# Designing a minibinder against an SMI1 / KNR4 family protein

The target was an SMI1 / KNR4 family protein from Pseudomonadota.

Target sequence: MFTDIINGLFADYDEGFHSTQAVAPERVAQVEAALGYPLPASYIALMTLHNGGSLNRYIYRYPEEDGGESELLVRGISGIGFDGDSTLCGACGSRFWEDPDNWGYPPIGIYFAEEDSGHGLFALDYRNLPADDEPPVVNIYHDSMTITRIAANFAEFVRRLSGDDDN

Starting binder: SRYYDRVIRRLRKRRRDLRPRIAYYANLAAASSDGQRRAIYLRREAHLKKRLDEAEPALAYFERARRQ

In silico complex, binder last:
């Protein structure tokens, strides 16, 4: 699914997003049980090639309703695991962000990526999800808790990521 | 190299953006009369300080590596 883009997607350094744990059915089931949501097949496919990491292609651009363009910077994508701070089930994983005694993000699904400077998060949105569909990707801006749909699914989100072109 | 330059620029931007956010939550904590709200703001400040502390050694490493 992602063999055409995997080269150059993840940075050659990591900030706690990468998991060294194998992406195996048992590990996927453990993470799904801990989070309370099934992992999308597209996310599992990417993590099978590289189980999370800081991004080299870290810029996400999407059109706004007014005809302008928004730009979001993505620090990294959380891997399937319990071992890195920013893995899905790590100390700063999906559940950490939802904790009302910490950041209090809404409990809508799986928080799988962070904005580069900490202004918001990216999540798989499981609200009103039809059976057999993969969840859309949303961005949540912390100051307003505004939830914005930015991709139809995880695969689209990943394929729209671009690098800094220094132009 | 161009790669090192891009990483350095990205990490410098992160540091620049984190500093005012750290101050923002420090100020909210200082202004809060409610102990529960103050504790939340202090935890958020601490989290952002951790992100800043992680960025500084990485930036130093890449700046040094670029010079080589």
């Amino acid at each position: 699914m992602f063999t055409d883009i995997i080269n150059g997607l993840f940075a050659d350094y990591d900030e706690g997003f990468h998991s060294t744990q194998a992406v195996a059915p048992e590990r996927v089931a453990q993470v799904e049980a801990a989070l309370g949501y099934p992992l999308p097949a597209s996310y599992i496919a990417l993590m099978t090639l590289h189980n999370g990491g800081s991004l080299n292609r870290y810029i996400y651009r999407y059109p706004e309703e007014d005809g302008g363009e928004s730009e979001l910077l993505v620090r990294g994508i959380s891997g399937i695991g319990f071992d890195g701070d920013s893995t899905l089930c790590g100390a700063c994983g999906s559940r950490f962000w939802e904790d009302p005694d910490n950041w209090g993000y809404p409990p809508i699904g799986i928080y799988f990526a962070e904005e580069d400077s900490g202004h918001g998060l990216f999540a798989l949105d499981y609200r009103n999800l039809p059976a057999d569909d993969e969840p859309p990707v949303v961005n949540i801006y912390h100051d307003s808790m505004t939830i914005t749909r930015i991709a139809a699914n995880f695969a689209e989100f990943v394929r729209r990521l671009s690098g800094d072109d220094d132009n | 190299s161009r790669y090192y330059d891009r990483v350095i620029r990205r990490l410098r931007k992160r540091r620049r953006d984190l500093r005012p956010r750290i101050a923002y939550y420090a100020n909210l904590a200082a202004a809060s009369s409610d102990g529960q709200r103050r504790a939340i703001y202090l935890r958020r400040e601490a989290h952002l300080k951790k992100r800043l502390d992680e960025a500084e050694p990485a930036l130093a490493y890449f700046e040094r590596a670029r010079r080589q």

All structures and outcomes here were computed rather than measured, and real binding may differ.

## Arg14 to Ala, Lys50 to Pro

The first mutant put alanine in place of the binder's Arg14 and proline in place of its Lys50. Arg14 had formed salt bridges with target Glu15 and Asp116, and Lys50 with target Asp85. Predicted binding was greatly reduced, and no reliable complex emerged. Lost charge pairs or a proline-distorted helix could each have been responsible.

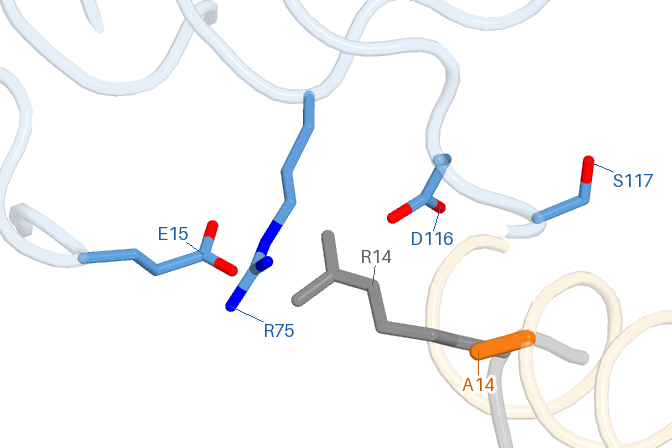
Alanine in place of Arg14 near target Glu15, Arg75 and Asp116, with the old side chain gray, the new one orange and target residues blue. In every panel, a dashed line is a polar contact in that particular model; the text counts only contacts that most of the models share.

## Tyr3 to Gln, Phe62 to Val

Glutamine went in place of binder Tyr3, which hydrogen-bonded to target Asp12, and valine in place of Phe62, which lay against target Tyr13. Predicted affinity decreased. Gln3 only grazed target Asn56, while Val62 still reached Tyr13. The lost Asp12 contact or the smaller side chain at 62 may have been the cost.

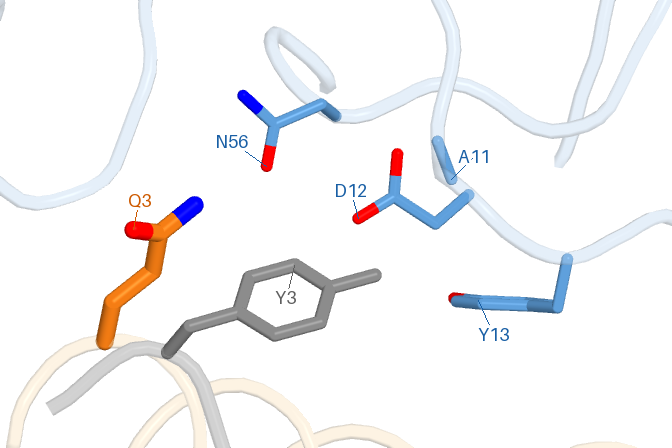
Glutamine in place of Tyr3, with target Asp12, Tyr13 and Asn56.

## Leu11 to Phe, Ala58 to Val

This mutant had phenylalanine in place of binder Leu11 and valine in place of Ala58, neither of which had touched the target consistently. It was a better predicted binder and became the current lead. Both new residues packed against target Tyr13, and Phe11 also met Glu15. Together, the larger hydrophobic groups probably buried the tyrosine more fully.

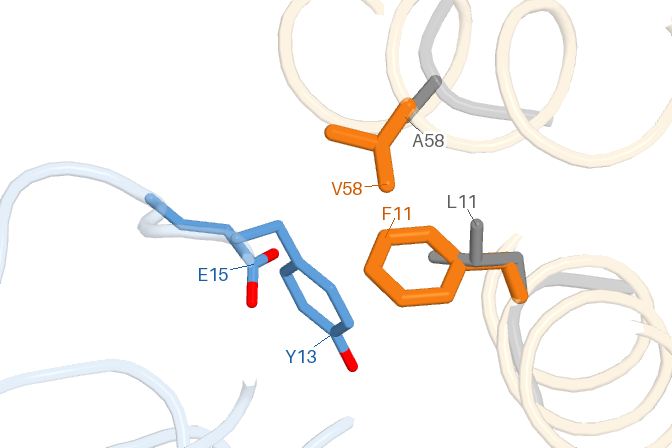
Phenylalanine in place of Leu11 and valine in place of Ala58, with target Tyr13 and Glu15.

## Tyr3 to Phe, Arg51 to Glu

Phenylalanine in place of binder Tyr3 removed the hydroxyl from the side chain bonded to target Asp12. Glutamate went in place of Arg51, which paired with target Asp85 and Glu114 beside Arg75. Predicted affinity fell sharply, leaving no credible pose. Repulsion between acids was plausible, though the missing hydroxyl could also have mattered.

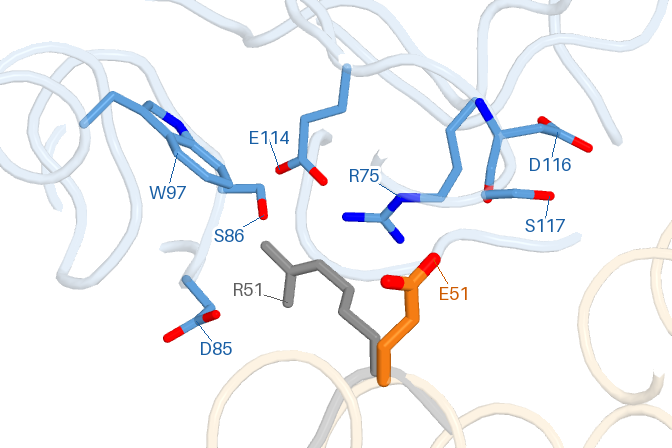
Glutamate in place of Arg51, overlaid on the lead's pose, with target Arg75, Asp85 and Glu114.

## Phe11 to Leu, Arg51 to Lys

Leucine returned in place of binder Phe11, which touched target Tyr13 and Glu15, and lysine went in place of Arg51, the partner of target Asp85 and Glu114. This was a far poorer predicted binder, with no dependable placement. Leucine had served in the starting design and lysine kept the charge, so the size of the drop was unexplained.

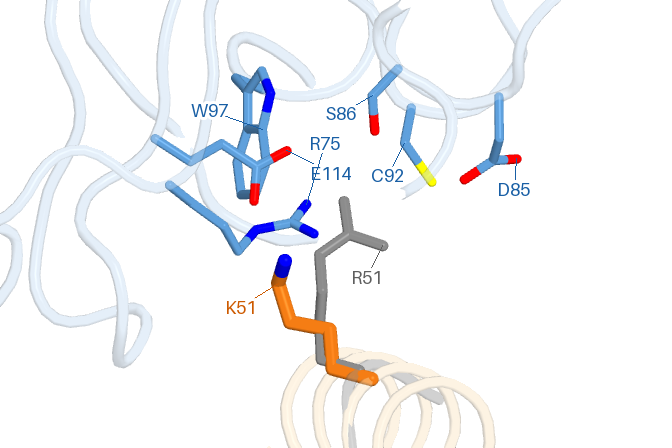
Lysine in place of Arg51, overlaid on the lead's pose, with target Arg75, Asp85 and Glu114.

## Leu18 to His, Arg51 to Met

Histidine in place of binder Leu18, which brushed target Ser117, came with methionine in place of the salt-bridging Arg51. Predicted binding was essentially unchanged. His18 rested on Ser117, and Met51 only skimmed target Arg75 and Glu114. Relief from the like charge of Arg75 may have offset the lost bridges.

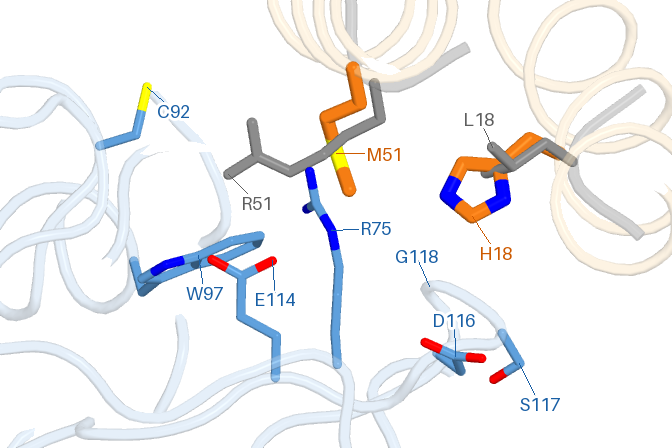
Methionine in place of Arg51 and histidine in place of Leu18, with target Arg75, Glu114 and Ser117.

## Arg10 to Gln

Glutamine was tried in place of binder Arg10, which paired with target Asp116, lay on Tyr58 and hydrogen-bonded to Tyr13 and the backbone of Leu55 and Val74. Predicted affinity held about level. Gln10 still touched Tyr58 and hydrogen-bonded to Asp116, while binder Arg6 took up a bond to Tyr13, perhaps compensating.

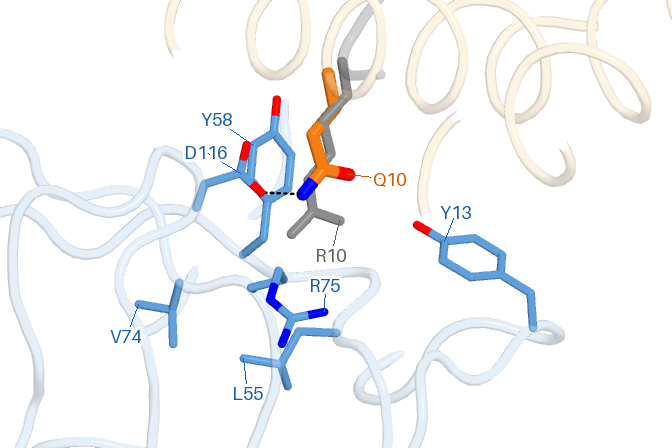
Glutamine in place of Arg10, with target Tyr13, Tyr58 and Asp116.

## Arg21 to Tyr

The next swap put tyrosine in place of binder Arg21, which touched target His119 and hydrogen-bonded to the Gly118 backbone. Predicted binding improved, making this the current lead, with Phe11 and Val58 retained. Tyr21 gave up the hydrogen bond but packed against target Trp103, Gly118 and His119. A flat ring apparently suited this aromatic patch better than a flexible, charged chain.

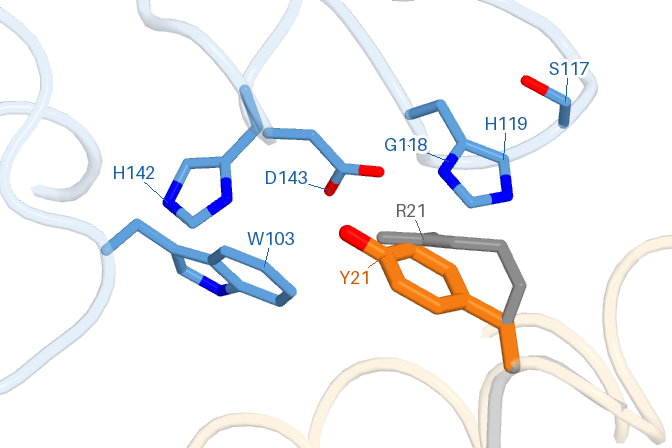
Tyrosine in place of Arg21, with target Trp103, Gly118 and His119.

## Ile40 to Gly, Phe62 to Asp

Glycine went in place of binder Ile40, which leaned on target Asp101, and aspartate in place of Phe62, a neighbor of target Tyr13. Predicted affinity decreased steeply. Neither new residue held a contact. Glycine may have loosened the second helix, and aspartate likely made poor cover for an aromatic ring.

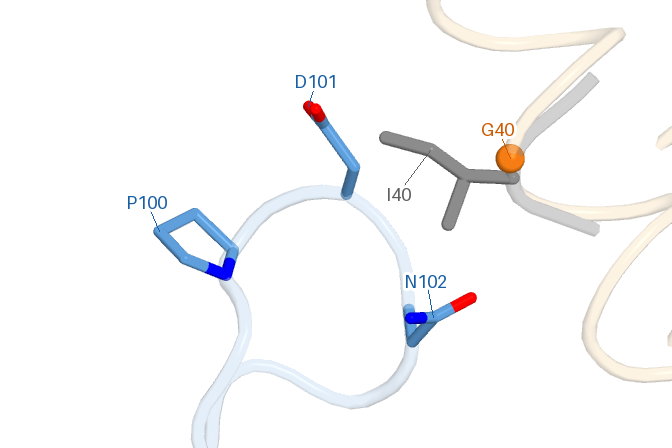
Glycine in place of Ile40, with target Pro100, Asp101 and Asn102.

## Arg44 to Gln

Binder Arg44 lay along target Trp103 and hydrogen-bonded to the Asn102 backbone. With glutamine in its place, the mutant was a poorer predicted binder. Gln44 kept both contacts, although binder Tyr21 slipped off Trp103. Positive charge may have mattered here, since cations interact favorably with tryptophan rings.

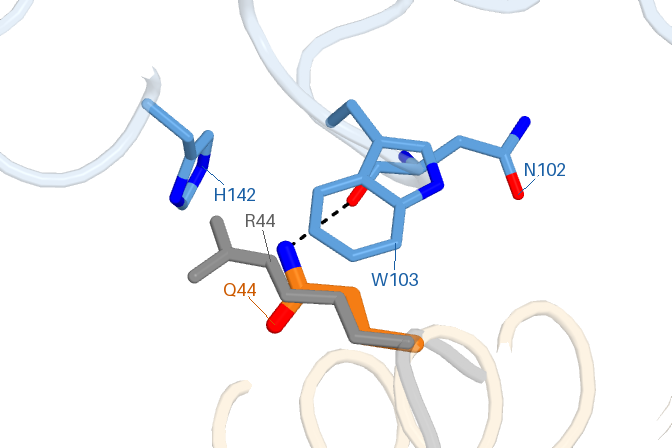
Glutamine in place of Arg44, with target Asn102 and Trp103.

## Arg44 to Met

Methionine in place of binder Arg44 offered a nonpolar chain to the same target residues, Asn102 and Trp103. Predicted binding was reduced. Met44 packed on Trp103 without the backbone bond, and binder Tyr21 again left that ring. Hydrophobic contact alone seemed insufficient.

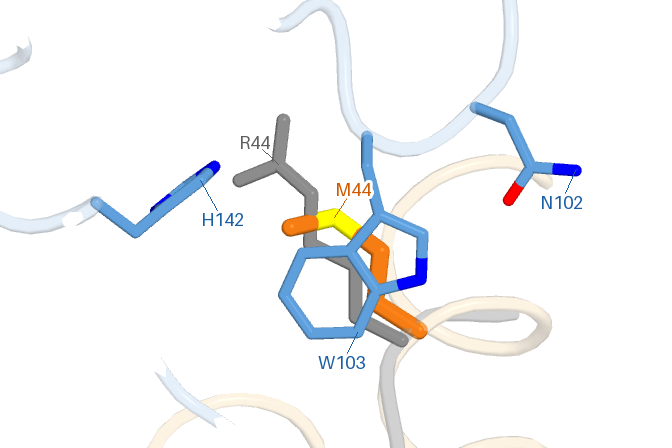
Methionine in place of Arg44, with target Asn102 and Trp103.

## Arg14 to Tyr

Tyrosine went in place of binder Arg14, which bridged target Glu15 and Asp116 while lying against Arg75. Predicted affinity decreased. Tyr14 still packed on Arg75 and Asp116 but could form no salt bridges, suggesting that those outweighed any repulsion from Arg75.

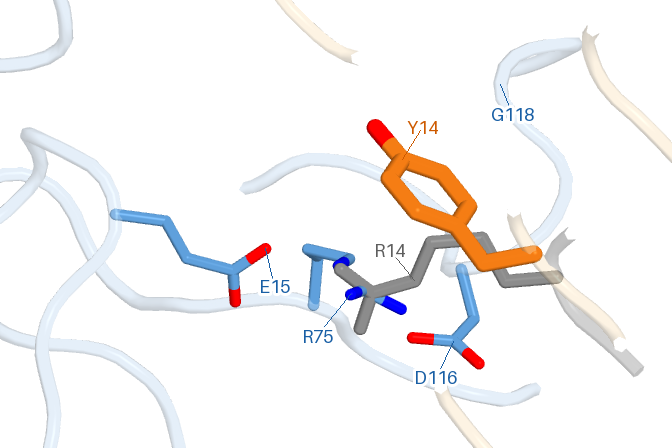
Tyrosine in place of Arg14, with target Glu15, Arg75 and Asp116.

## Arg43 to Lys

This mutant carried lysine in place of binder Arg43, which touched target Asn102 and hydrogen-bonded to the Asp101 backbone. It was a comparable predicted binder, so the lead stayed. Lys43 reproduced both contacts, which evidently did not require arginine.

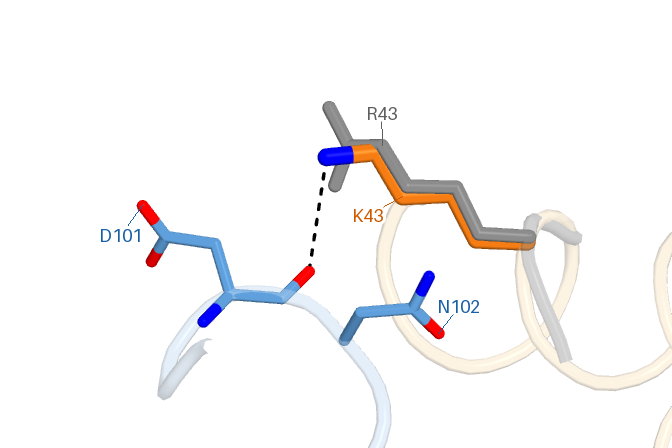
Lysine in place of Arg43, with target Asp101 and Asn102.

## Arg10 to Gly, Arg51 to Tyr

Glycine in place of binder Arg10 removed the side chain reaching target Tyr13, Tyr58 and Asp116. Tyrosine went in place of Arg51, beside target Arg75 and Glu114. Predicted binding was severely reduced, and the binder found no convincing position. Glycine could not supply the contacts glutamine had preserved, though the bulky tyrosine may also have interfered.

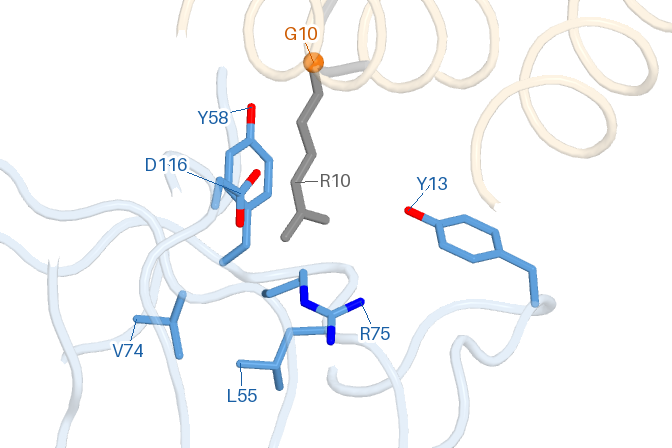
Glycine in place of Arg10, overlaid on the lead's pose, with target Tyr13, Tyr58 and Asp116.

## Arg51 to Thr

Threonine was placed alone at binder position 51, where arginine paired with target Glu114 and touched Arg75. Predicted affinity barely moved. Thr51 still touched Arg75, which gained a salt bridge with binder Glu54. That pairing and the removed repulsion probably balanced the loss of Glu114.

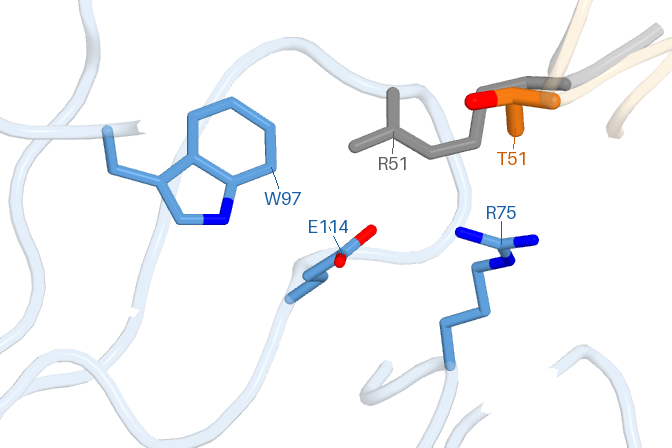
Threonine in place of Arg51, with target Arg75, Trp97 and Glu114.

## Arg44 to Tyr

Tyrosine in place of binder Arg44 brought a ring to the site beside target Asn102 and Trp103. The mutant was a much poorer predicted binder. Tyr44 touched Trp103 but lacked the backbone bond, and binder Tyr21 and Tyr25 both lost Trp103. Besides removing the charge, the ring may have crowded out its neighbors.

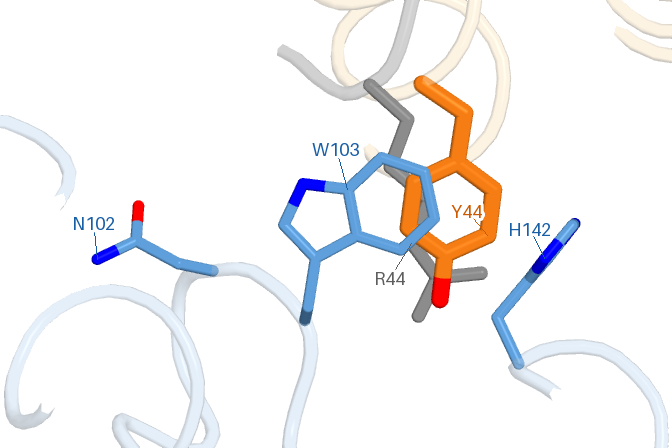
Tyrosine in place of Arg44, with target Asn102 and Trp103.

## Arg44 to Lys, Arg51 to Val

Lysine went in place of binder Arg44, at target Asn102 and Trp103, and valine in place of Arg51, at target Arg75 and Glu114. Predicted binding stayed much the same. Val51 behaved like threonine, again letting binder Glu54 pair with Arg75. Lys44 lay on Trp103 without bonding to Asn102, supporting the idea that charge mattered more than that bond.

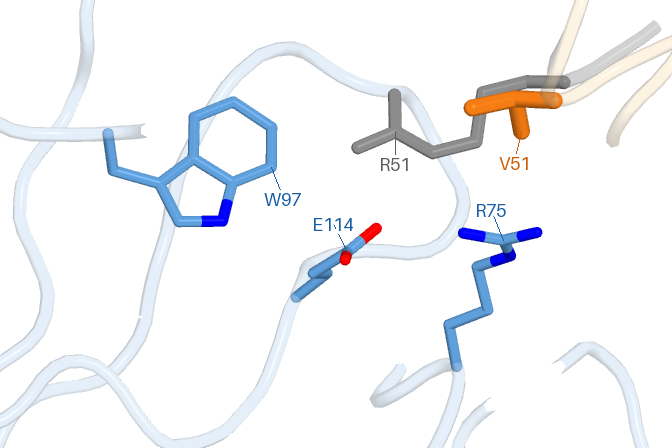
Valine in place of Arg51, with target Arg75, Trp97 and Glu114.

## Arg2 to Lys, Ile40 to His

Lysine in place of binder Arg2, which paired with target Asp165, accompanied histidine in place of Ile40, which rested on target Asp101. Predicted affinity decreased. Lys2 made no lasting contact, His40 only brushed the target's Pro100–Asn102 loop, and binder Arg9 lost its bridge to target Asp164. Either swap could have been responsible.

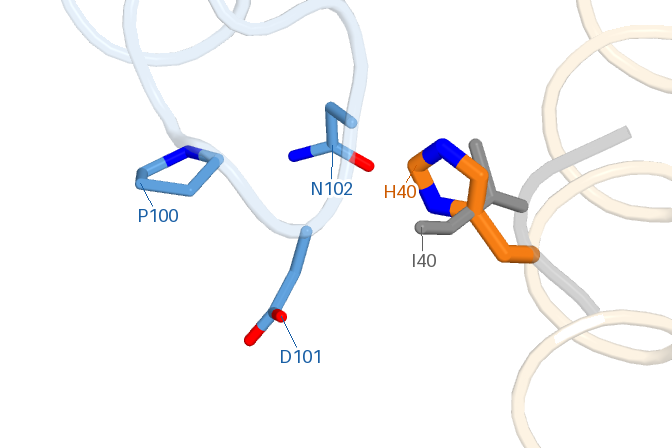
Histidine in place of Ile40, with target Pro100, Asp101 and Asn102.

## Arg43 to Leu, His47 to Tyr

Leucine went in place of binder Arg43, at target Asp101 and Asn102, and tyrosine in place of His47, which nestled among target Cys92, Phe96, Trp97 and Trp103. Predicted binding showed no clear change. Leu43 lost the Asp101 backbone bond, while Tyr47 kept the packing and added a hydrogen bond to target Glu114. The swaps may have cancelled, or both been neutral.

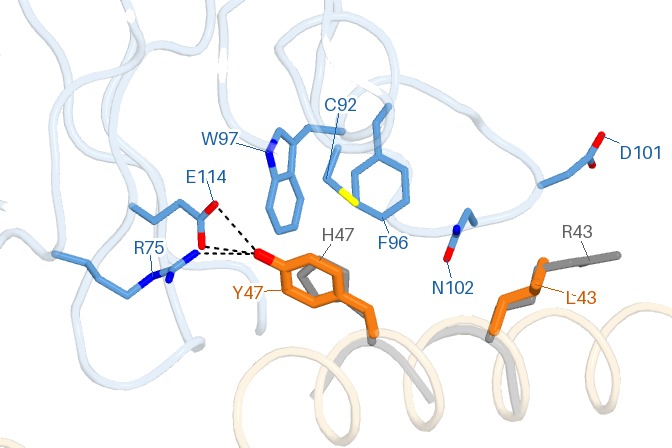
Tyrosine in place of His47 and leucine in place of Arg43, with target Phe96, Trp97, Asn102 and Glu114.

## What this target wants from a binder

The best design carried Phe11, Tyr21 and Val58. It was a far better predicted binder than the start, with a confidently modelled interface.

Final binder: SRYYDRVIRRFRKRRRDLRPYIAYYANLAAASSDGQRRAIYLRREAHLKKRLDEAEPVLAYFERARRQ

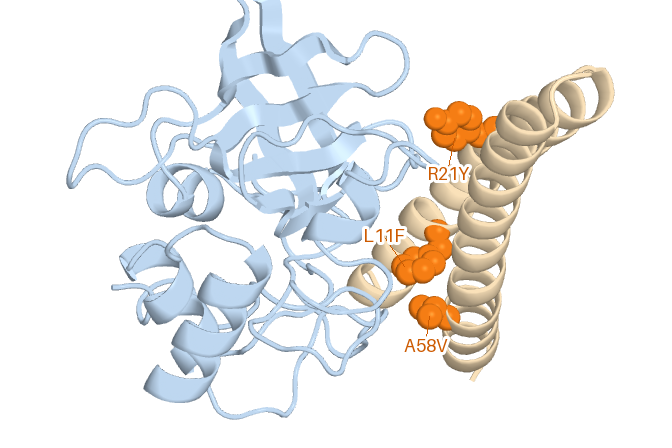
The final complex, with the target pale blue, the binder pale orange and side chains that differ from the start as orange spheres.

The predictions favored covering two aromatic patches on the target. Around Tyr13, that meant hydrophobic side chains at binder positions 11, 58 and 62. Around Trp103, it meant tyrosine at binder position 21, supported by Tyr25 and Leu48, a ring at 47, and a long, positively charged residue at 44.

Between the patches, the predictions favored arginine at binder position 14, facing target Glu15 and Asp116, and arginine or glutamine at 10. Binder positions 43 and 51 were more forgiving, with 51 accepting threonine, valine or methionine despite the lost salt bridges.

The clearest things to avoid were neutral residues at binder position 44, especially tyrosine, and giving up the charge at 14. Helical glycine or proline, acids at 51 or 62, lysine or tyrosine at 51, and changes to Arg2, Tyr3 or Ile40 also accompanied poorer predicted binding, but only in paired swaps, so their individual effects remained uncertain.